# Redesigning an antibody against a DUF2004 domain protein

The target is a DUF2004 domain-containing protein from Bacillaceae, and the sequence used here may be only one domain of it: MESIQLFTKFMGLHADTAIDERKISFESTELYQDEIDEKLIPIMHLKQLPNPIQFDTLLYEDDKGNDWIAGIVVNPATNVREYIVLIHNGQPIVNEFLL

The starting binder is an antibody Fv, a heavy and a light variable domain, each numbered sequentially from its first residue: VH: EVQLVESGGGLVQPGGSLRLSCAASGFTYKYYYIHWVRQAPGKGLEWVASIRSDGSYTSYADSVKGRFTISADTSKNTAYLQMNSLRAEDTAVYYCARGDPEHHKVSFNPYYLQFRYWGQGTLVTVSS VL: DIQMTQSPSSLSASVGDRVTITCRASQSIAYFLAWYQQKPGKAPKLLIYSASNLASGVPSRFSGSRSGTDFTLTISSLQPEDFATYYCQQVLRLPYTFGQGTKVEIK

Backbone model:
Amino acid sequence: MESIQLFTKFMGLHADTAIDERKISFESTELYQDEIDEKLIPIMHLKQLPNPIQFDTLLYEDDKGNDWIAGIVVNPATNVREYIVLIHNGQPIVNEFLL
Amino acid sequence: EVQLVESGGGLVQPGGSLRLSCAASGFTYKYYYIHWVRQAPGKGLEWVASIRSDGSYTSYADSVKGRFTISADTSKNTAYLQMNSLRAEDTAVYYCARGDPEHHKVSFNPYYLQFRYWGQGTLVTVSS
Amino acid sequence: DIQMTQSPSSLSASVGDRVTITCRASQSIAYFLAWYQQKPGKAPKLLIYSASNLASGVPSRFSGSRSGTDFTLTISSLQPEDFATYYCQQVLRLPYTFGQGTKVEIK
Repeated sequence: MESIQLFTKFMGLHADTAIDERKISFESTELYQDEIDEKLIPIMHLKQLPNPIQFDTLLYEDDKGNDWIAGIVVNPATNVREYIVLIHNGQPIVNEFLL
Repeated sequence: EVQLVESGGGLVQPGGSLRLSCAASGFTYKYYYIHWVRQAPGKGLEWVASIRSDGSYTSYADSVKGRFTISADTSKNTAYLQMNSLRAEDTAVYYCARGDPEHHKVSFNPYYLQFRYWGQGTLVTVSS
Repeated sequence: DIQMTQSPSSLSASVGDRVTITCRASQSIAYFLAWYQQKPGKAPKLLIYSASNLASGVPSRFSGSRSGTDFTLTISSLQPEDFATYYCQQVLRLPYTFGQGTKVEIK
């Protein structure tokens, strides 16, 4: 499942909001584990992830003014999405493996 | 304590070259981003370029792309801005700045680093 | 590029006044906005990060707020040391653009 589809799926689980995918900002980034807050990805989960971590970072502002941000870990060799963090108005509400 | 010290500013003719240095000290993180921000006399702030301290990532403003090169020497904790083909509009005080890792803990994009620490600035004057 | 439009470009105020400076982003930047203070001949100083959080050592009379793409820096009771130029900056994506600045002068 592609990162945009994962983002809209997880937003839909937490809000009854019509999503306009054309408004989703998308960027691939690379972060070292020491750049990641334990509130976003717990240390127990970080130990199972590479360093640095390749992220698809997605941003969406819904029609009610809520901010949605996802960080999706992508395995660069296989293109498999392995982990998601979902942030709603600055609060991480999802941080889980996708397997 | 984090400190940033710029050097290498001066007077140069149009078309000339100059290399600025930003010496960083007093931090505990191995990897960090250094940014160059310039301010023309009496004008506002303009972001110029950014580098990850290990040289693994660089970015440039369109106004300097192809003329300026940012680099880093991790053994010296120093970033450099090589400025070539200088123009009168490049005349400015050049600051280096560094984000605070604590400020991006709710973000997955290292480009979201707010500029907590600034050097004193170094003046570059481009005129004939 | 994301444009940051700051207003007013300058204002005159007295000690004790409430001062409000606004910054508008040309597109959504969520909460990825910083405010800086700069005094003549000095480097900028970070005041507010993530739209509304005070940087370390910044007095509580400074506050930041957001409504959509409109951002506000408020000084609740202006002090003599607050006469300076203020800049907003979006920090969502490159280029990290600044507003043009707001000069706060003594009346």

None of these antibodies was made or tested in a lab; the structures and the binding effects alike are predictions.

## 1. Heavy R52->N / F108->W

The first step changed two heavy-chain residues: R52 in CDR-H2 became asparagine, and F108 in CDR-H3 became tryptophan. Compared with the starting design, which served as the first baseline, the pair was predicted to reduce affinity for the target. The starting design stayed the baseline.

R52->N removed a positive charge, while F108->W swapped one aromatic ring for a larger one. Neither the old nor the new complex was modelled reliably enough to say what these residues touched, so the contacts can't explain the drop or say which mutation caused it.

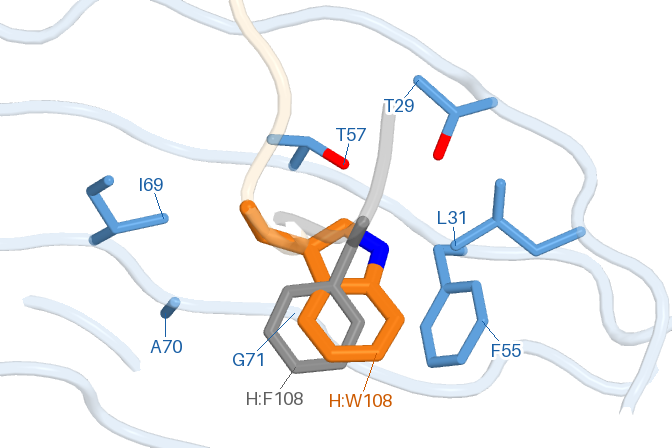
Close-up of heavy F108->W, with the old side chain in gray, the new one in orange and target residues T29, L31, F55, T57, I69, A70 and G71 in blue. Here and below, any dashes link polar atoms that lie close in one sampled model; the discussion ignores those that don't recur across predictions.

## 2. Heavy Y57->G / N109->V

Next, Y57 in CDR-H2 lost its whole aromatic side chain to become glycine, and N109 in CDR-H3 went from polar asparagine to greasy valine. The predicted effect of this pair on binding was neutral, and the baseline was kept as it was.

These are sizeable chemical changes, yet together they left the prediction about where it began. The two could each have done little, or they could have offset each other. With no dependable pose on either side of the comparison, there was no telling which.

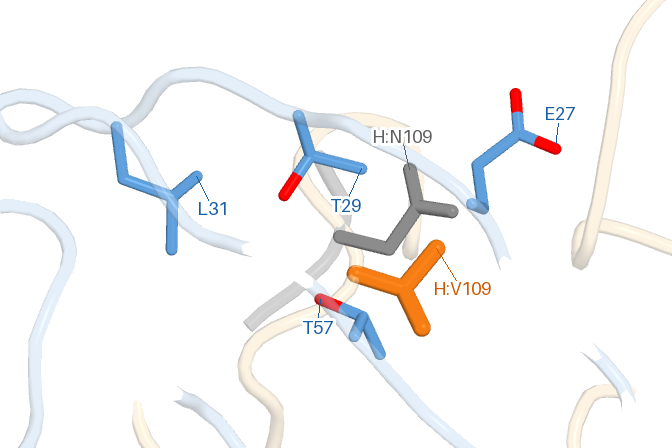
Close-up of heavy N109->V, with target residues E27, T29, L31 and T57.

## 3. Heavy H104->Y / V106->I / light L92->M

This step touched both chains. In CDR-H3, H104 became tyrosine and V106 became isoleucine, one carbon larger. In CDR-L3, L92 became methionine, a more flexible hydrophobic residue. The triple mutant's predicted grip on the target was looser than before, so none of the three was carried forward.

V106->I and L92->M are both conservative swaps, and H104->Y is the bigger change in character. That alone doesn't make it the culprit: the three were tried together, and the modelled complexes were too uncertain to assign contacts to any of them.

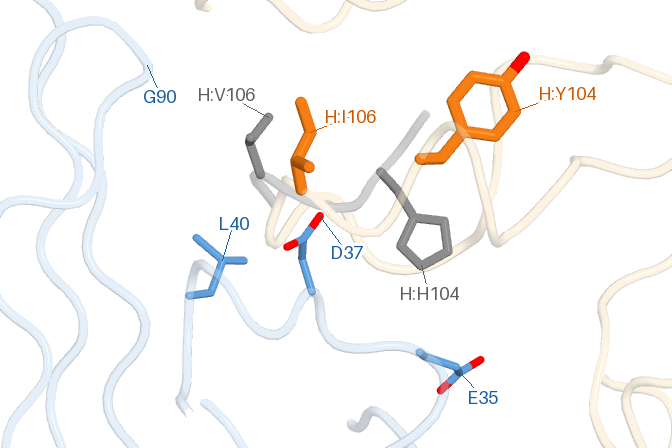
Close-up of heavy V106->I and H104->Y, with target residues E35, D37, L40 and G90.

## 4. Heavy H104->R / light A30->R

Here two arginines went in, one at H104 in CDR-H3 and one at A30 in CDR-L1. Predicted binding affinity following the double mutation turned out lower, and the baseline held.

The target carries many acidic residues, so added positive charge might seem a natural fit. But charge pays off only if it lands beside a partner, and no trustworthy contact was seen for either residue, before or after. The result can't be pinned on one arginine or the other.

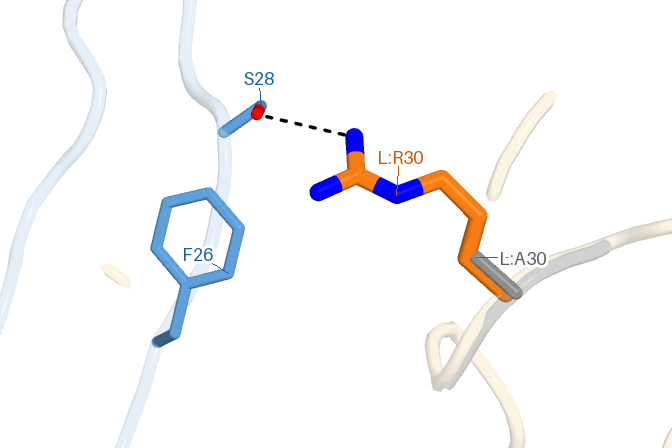
Close-up of light A30->R, with the old binder laid onto the new pose and target residues F26 and S28 shown.

## 5. Heavy Y29->I / F108->Q / N109->A

All three mutations fell on the heavy chain. Y29 in CDR-H1 became isoleucine, F108 in CDR-H3 became glutamine, and its neighbor N109 became alanine. With them in place, the binder was predicted to underperform the baseline, which again stayed put.

Two aromatic rings disappeared at once, and F108->Q also put a polar group where a hydrophobic one had been. Losing that much aromatic surface may have hurt, though this is only an inference, since neither pose was clear enough to show what the rings were doing.

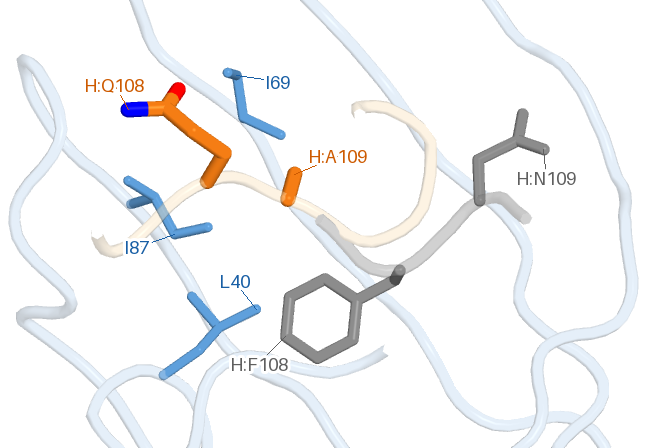
Close-up of heavy F108->Q and N109->A, with the old binder laid onto the new pose and target residues L40, I69 and I87 shown.

## 6. Heavy F108->R / light Y31->L / F32->L

F108 in CDR-H3 was changed again, this time to arginine, while two neighboring aromatics in CDR-L1, Y31 and F32, both became leucine. Checked in silico, the combination looked like a binder downgrade, and the baseline didn't move.

The leucines kept the light-chain positions hydrophobic but gave up their rings; arginine replaced a ring with a long, charged chain. Any of these could have contributed. The models offered no reliable contacts to separate them.

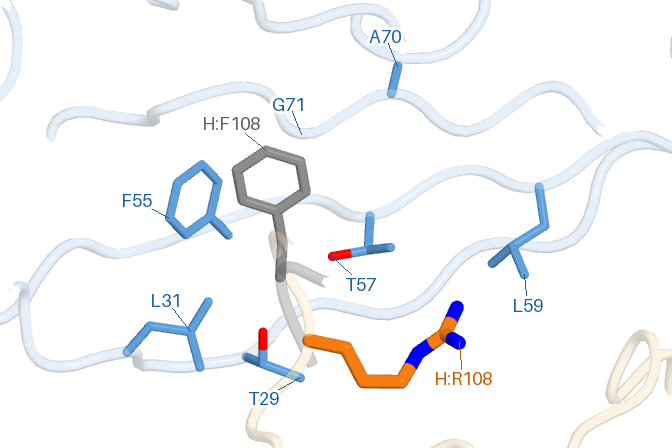
Close-up of heavy F108->R, with target residues T29, L31, F55, T57, L59, A70 and G71.

## 7. Heavy K30->G / light L92->Y

In CDR-H1, K30 became glycine, losing both its side chain and its positive charge. In CDR-L3, L92 became tyrosine, a bulkier residue with a polar hydroxyl. Compared with the baseline, this pair was predicted to reduce affinity for the target, and it was set aside.

Against an acid-rich target, a lost lysine could plausibly cost something, but no dependable contact was modelled for K30 or L92, and the two mutations weren't separated.

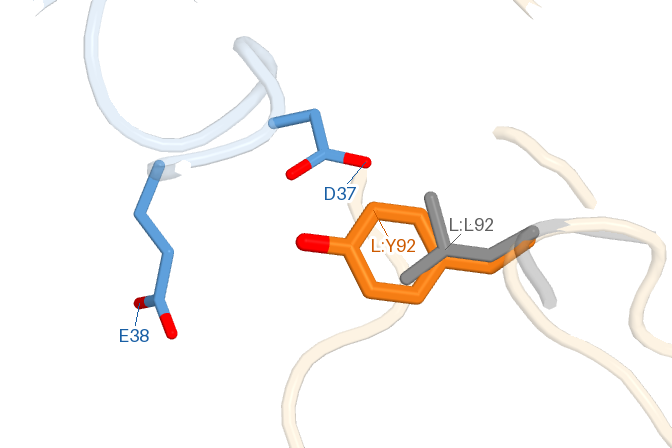
Close-up of light L92->Y, with the old binder laid onto the new pose and target residues D37 and E38 shown.

## 8. Heavy N109->V / light A30->L / Y96->L

N109->V returned in CDR-H3, now joined by two light-chain changes: A30->L in CDR-L1 and Y96->L in CDR-L3. The predicted effect on binding was positive, and all three mutations were carried into a new baseline.

Contacts could now be read from the model. L30 lay against the target's L59, D67 and I69, V109 made a slight contact with T57, and L96 had no lasting contact. A larger hydrophobic side chain at light 30 probably suited L59 and I69, though the gain belongs to the trio as a whole.

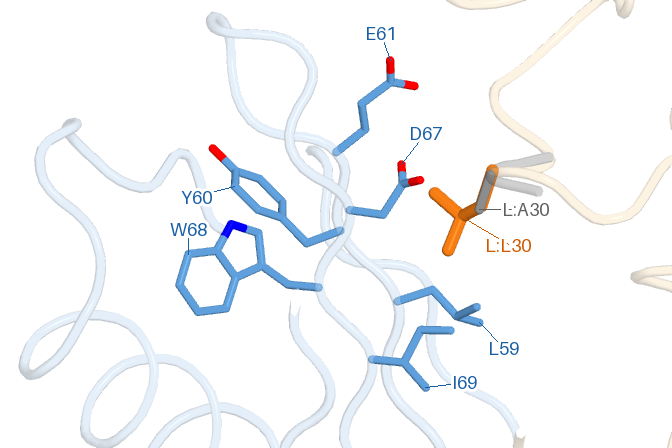
Close-up of light A30->L, with target residues L59, Y60, E61, D67, W68 and I69.

## 9. Light S28->D / Y31->R

Both mutations sat in CDR-L1, and both brought charge: S28 became aspartate and Y31 became arginine. The variant's predicted grip on the target was far looser than before, so the baseline from step 8 remained.

In that baseline, S28 formed a hydrogen bond with the target's E61, and Y31 packed against I69. In the variant, neither replacement had a contact that could be trusted. Aspartate probably fits poorly beside E61, since both are negatively charged, but the share owed to each mutation is unknown.

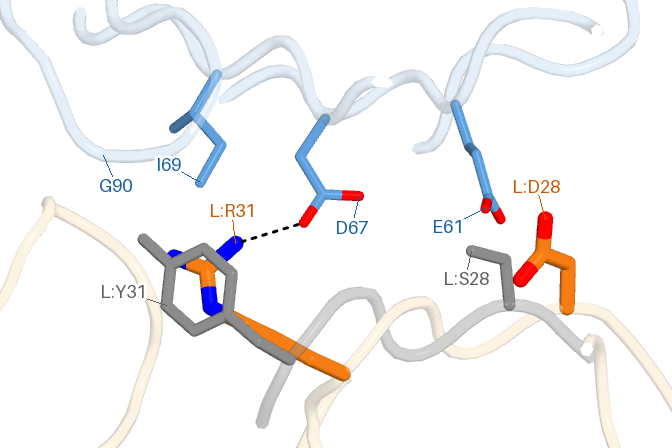
Close-up of light Y31->R and S28->D, with target residues E61, D67, I69 and G90.

## 10. Heavy V106->I / light Y31->P

V106->I was tried again in CDR-H3, this time beside Y31->P in CDR-L1. Predicted binding affinity following the pair turned out higher, and both mutations joined the baseline.

V106 had lightly touched the target's L40 and I87; I106 kept those touches and added a light one to D37. P31 gave up the packing on I69 for a slight contact with D67. The bigger hydrophobic residue at heavy 106 may have helped near L40 and I87, but the contacts don't settle how much the proline contributed.

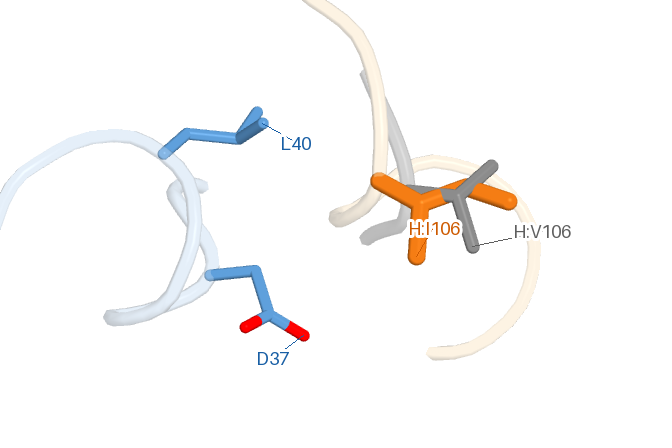
Close-up of heavy V106->I, with target residues D37 and L40.

## 11. Heavy T58->I / H103->R / S107->Y

This heavy-chain trio paired T58->I in CDR-H2 with H103->R and S107->Y in CDR-H3. With it in place, the binder was predicted to underperform the baseline, which stayed as step 10 had left it.

Positions 58 and 103 had no lasting target contact before or after. S107 had lightly touched L40, I69 and I87, whereas Y107 packed on I69 alone. Elsewhere, heavy Y57 gained a hydrogen bond to the backbone of E30, while heavy D54 lost one to Y32. That trade doesn't clearly account for the decline.

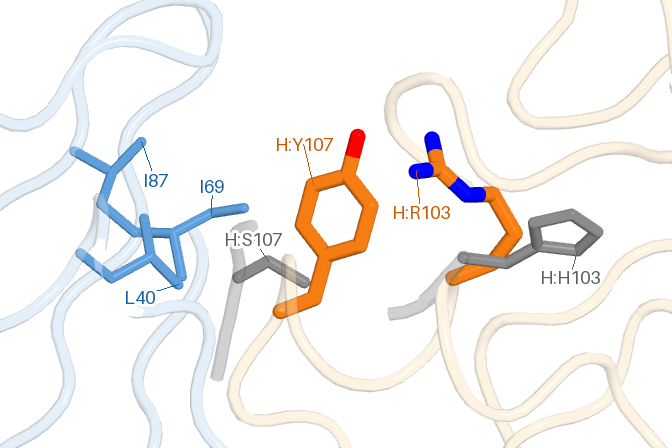
Close-up of heavy S107->Y and H103->R, with target residues L40, I69 and I87.

## 12. Heavy H103->R / S107->Y

The same two CDR-H3 mutations were then tried without T58->I. Checked in silico, they still looked like a binder downgrade, and the baseline was unchanged. T58->I was therefore not needed for a predicted loss.

R103 again found no stable partner on the target. Y107 packed on I69 and G90, in place of the light touches S107 had made to L40, I69 and I87. The tyrosine may simply be too bulky for this spot, but H103->R came with it both times.

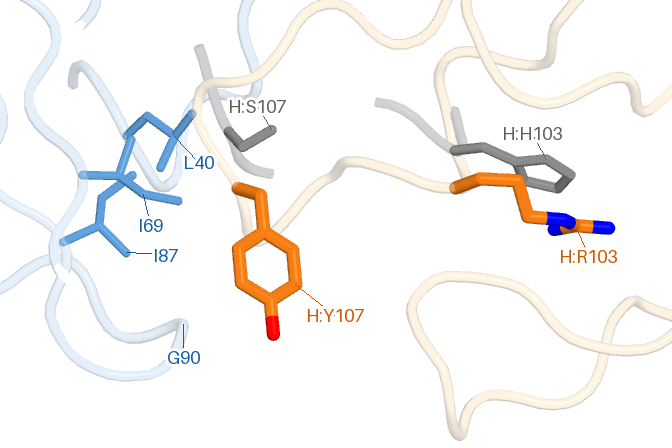
Close-up of heavy S107->Y and H103->R, with target residues L40, I69, I87 and G90.

## 13. Heavy Y29->V / light L92->F

Y29 in CDR-H1 became valine, and L92 in CDR-L3 became phenylalanine. Compared with the baseline, the pair was predicted to reduce affinity for the target by a large margin, and it was dropped.

Y29 had a slight contact with the target's D34, which V29 lost. F92, on the other hand, packed more fully on L59 than L92 had, and heavy R52 gained a salt bridge with E35. On paper that is more contact, not less, so the listed interactions don't explain so large a fall.

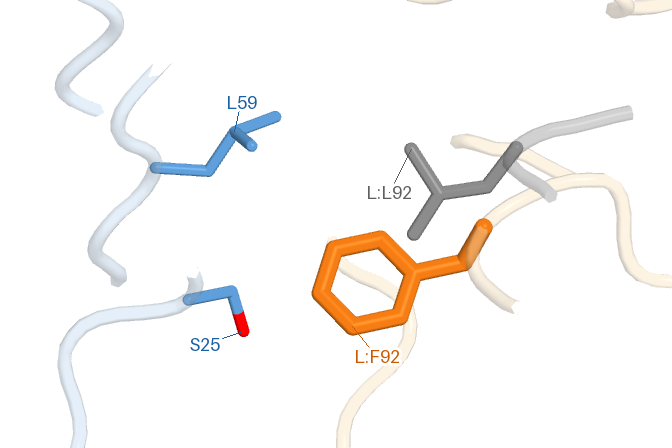
Close-up of light L92->F, with target residues S25 and L59.

## 14. Heavy Y57->G / light V91->A

Y57->G came back in CDR-H2, alongside V91->A in CDR-L3. Both trim a side chain. The predicted effect on binding was positive, and both were carried forward.

Neither position had a lasting contact with the target, before or after. The new contacts appeared elsewhere: heavy Y31 packed on D34, and heavy F108 packed on T57. The benefit may thus be indirect, with smaller residues letting their surroundings settle differently, but the model doesn't show which mutation mattered.

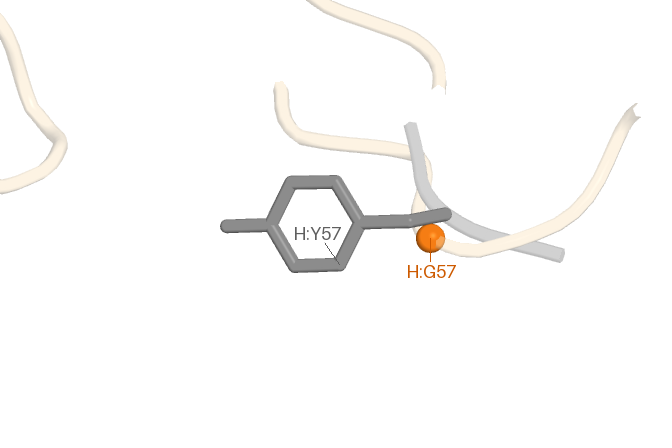
Close-up of heavy Y57->G, with no target residue near enough to be drawn.

## 15. Heavy P110->T / light R93->S

The mutations here were P110->T in CDR-H3 and R93->S in CDR-L3. The variant's predicted grip on the target was much looser than before, and the baseline from step 14 stood.

R93 had formed a hydrogen bond with the target's S25 and a salt bridge with E27; S93 kept only a faint contact with E27. P110 had packed on T29, while T110 packed on L31 instead. Losing a positive charge opposite E27 is a likely part of the cost, though P110->T can't be cleared.

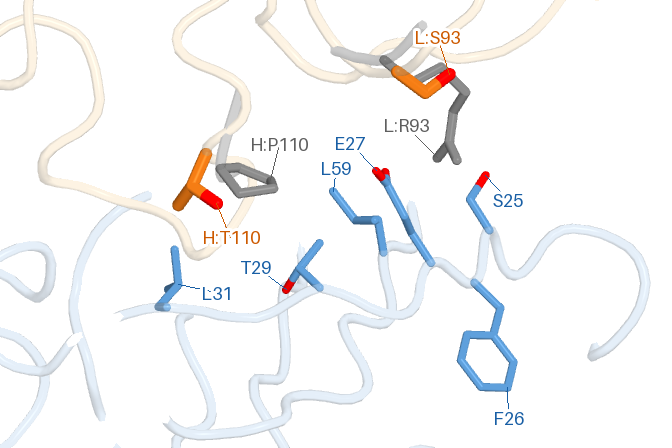
Close-up of light R93->S and heavy P110->T, with target residues S25, F26, E27, T29, L31 and L59.

## The final design

The best design overall was the one from step 14, predicted to bind far better than the start. It carries heavy V106->I, N109->V and Y57->G, and light A30->L, Y31->P, Y96->L and V91->A: VH: EVQLVESGGGLVQPGGSLRLSCAASGFTYKYYYIHWVRQAPGKGLEWVASIRSDGSGTSYADSVKGRFTISADTSKNTAYLQMNSLRAEDTAVYYCARGDPEHHKISFVPYYLQFRYWGQGTLVTVSS VL: DIQMTQSPSSLSASVGDRVTITCRASQSILPFLAWYQQKPGKAPKLLIYSASNLASGVPSRFSGSRSGTDFTLTISSLQPEDFATYYCQQALRLPLTFGQGTKVEIK

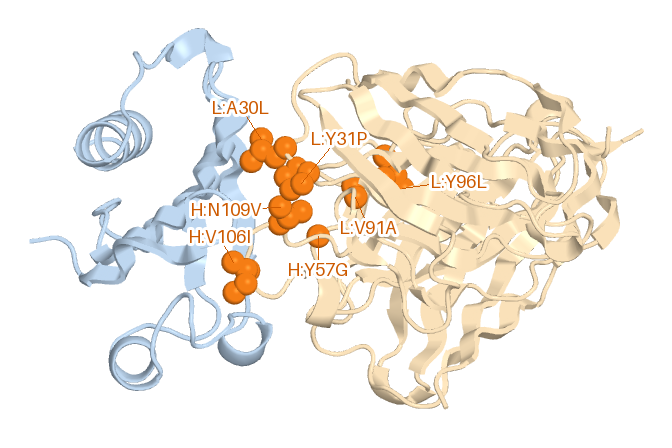
The whole final complex, with the target in pale blue, the binder in pale orange and the side chains that differ from the start as orange spheres.

## What this target wants from a binder

The final interface is modelled with only moderate confidence, but its pattern is readable: a hydrophobic patch with acidic residues around it.

For the patch, the predictions favor an aromatic residue at heavy 108, where F108 packs on L40, F55, T57, G71, V85 and I87. Tryptophan, glutamine and arginine there all appeared in weaker combinations, though never alone. Isoleucine at heavy 106 and leucine at light 30 came in with predicted gains, but isoleucine also featured in a losing trio. At light 92, leucine packs on L59, and methionine, tyrosine and phenylalanine all came in losing sets.

For the acids, the predictions favor well-placed positive charge: heavy R52 pairs with E30, light R93 with E27, and light R66 with E61 and D67. Light S28 adds a hydrogen bond to E61, and heavy Y111 and Y112 bond to E27 and E35.

What to avoid follows from this, with the caveat that the mutations came in groups. Keep R93, and don't put an acid at light 28. Don't scatter arginines either: at heavy 103, 104 and 108 and light 30 and 31, they appeared only in variants predicted to be worse. Be wary of tyrosine at heavy 107, which was twice part of a predicted loss.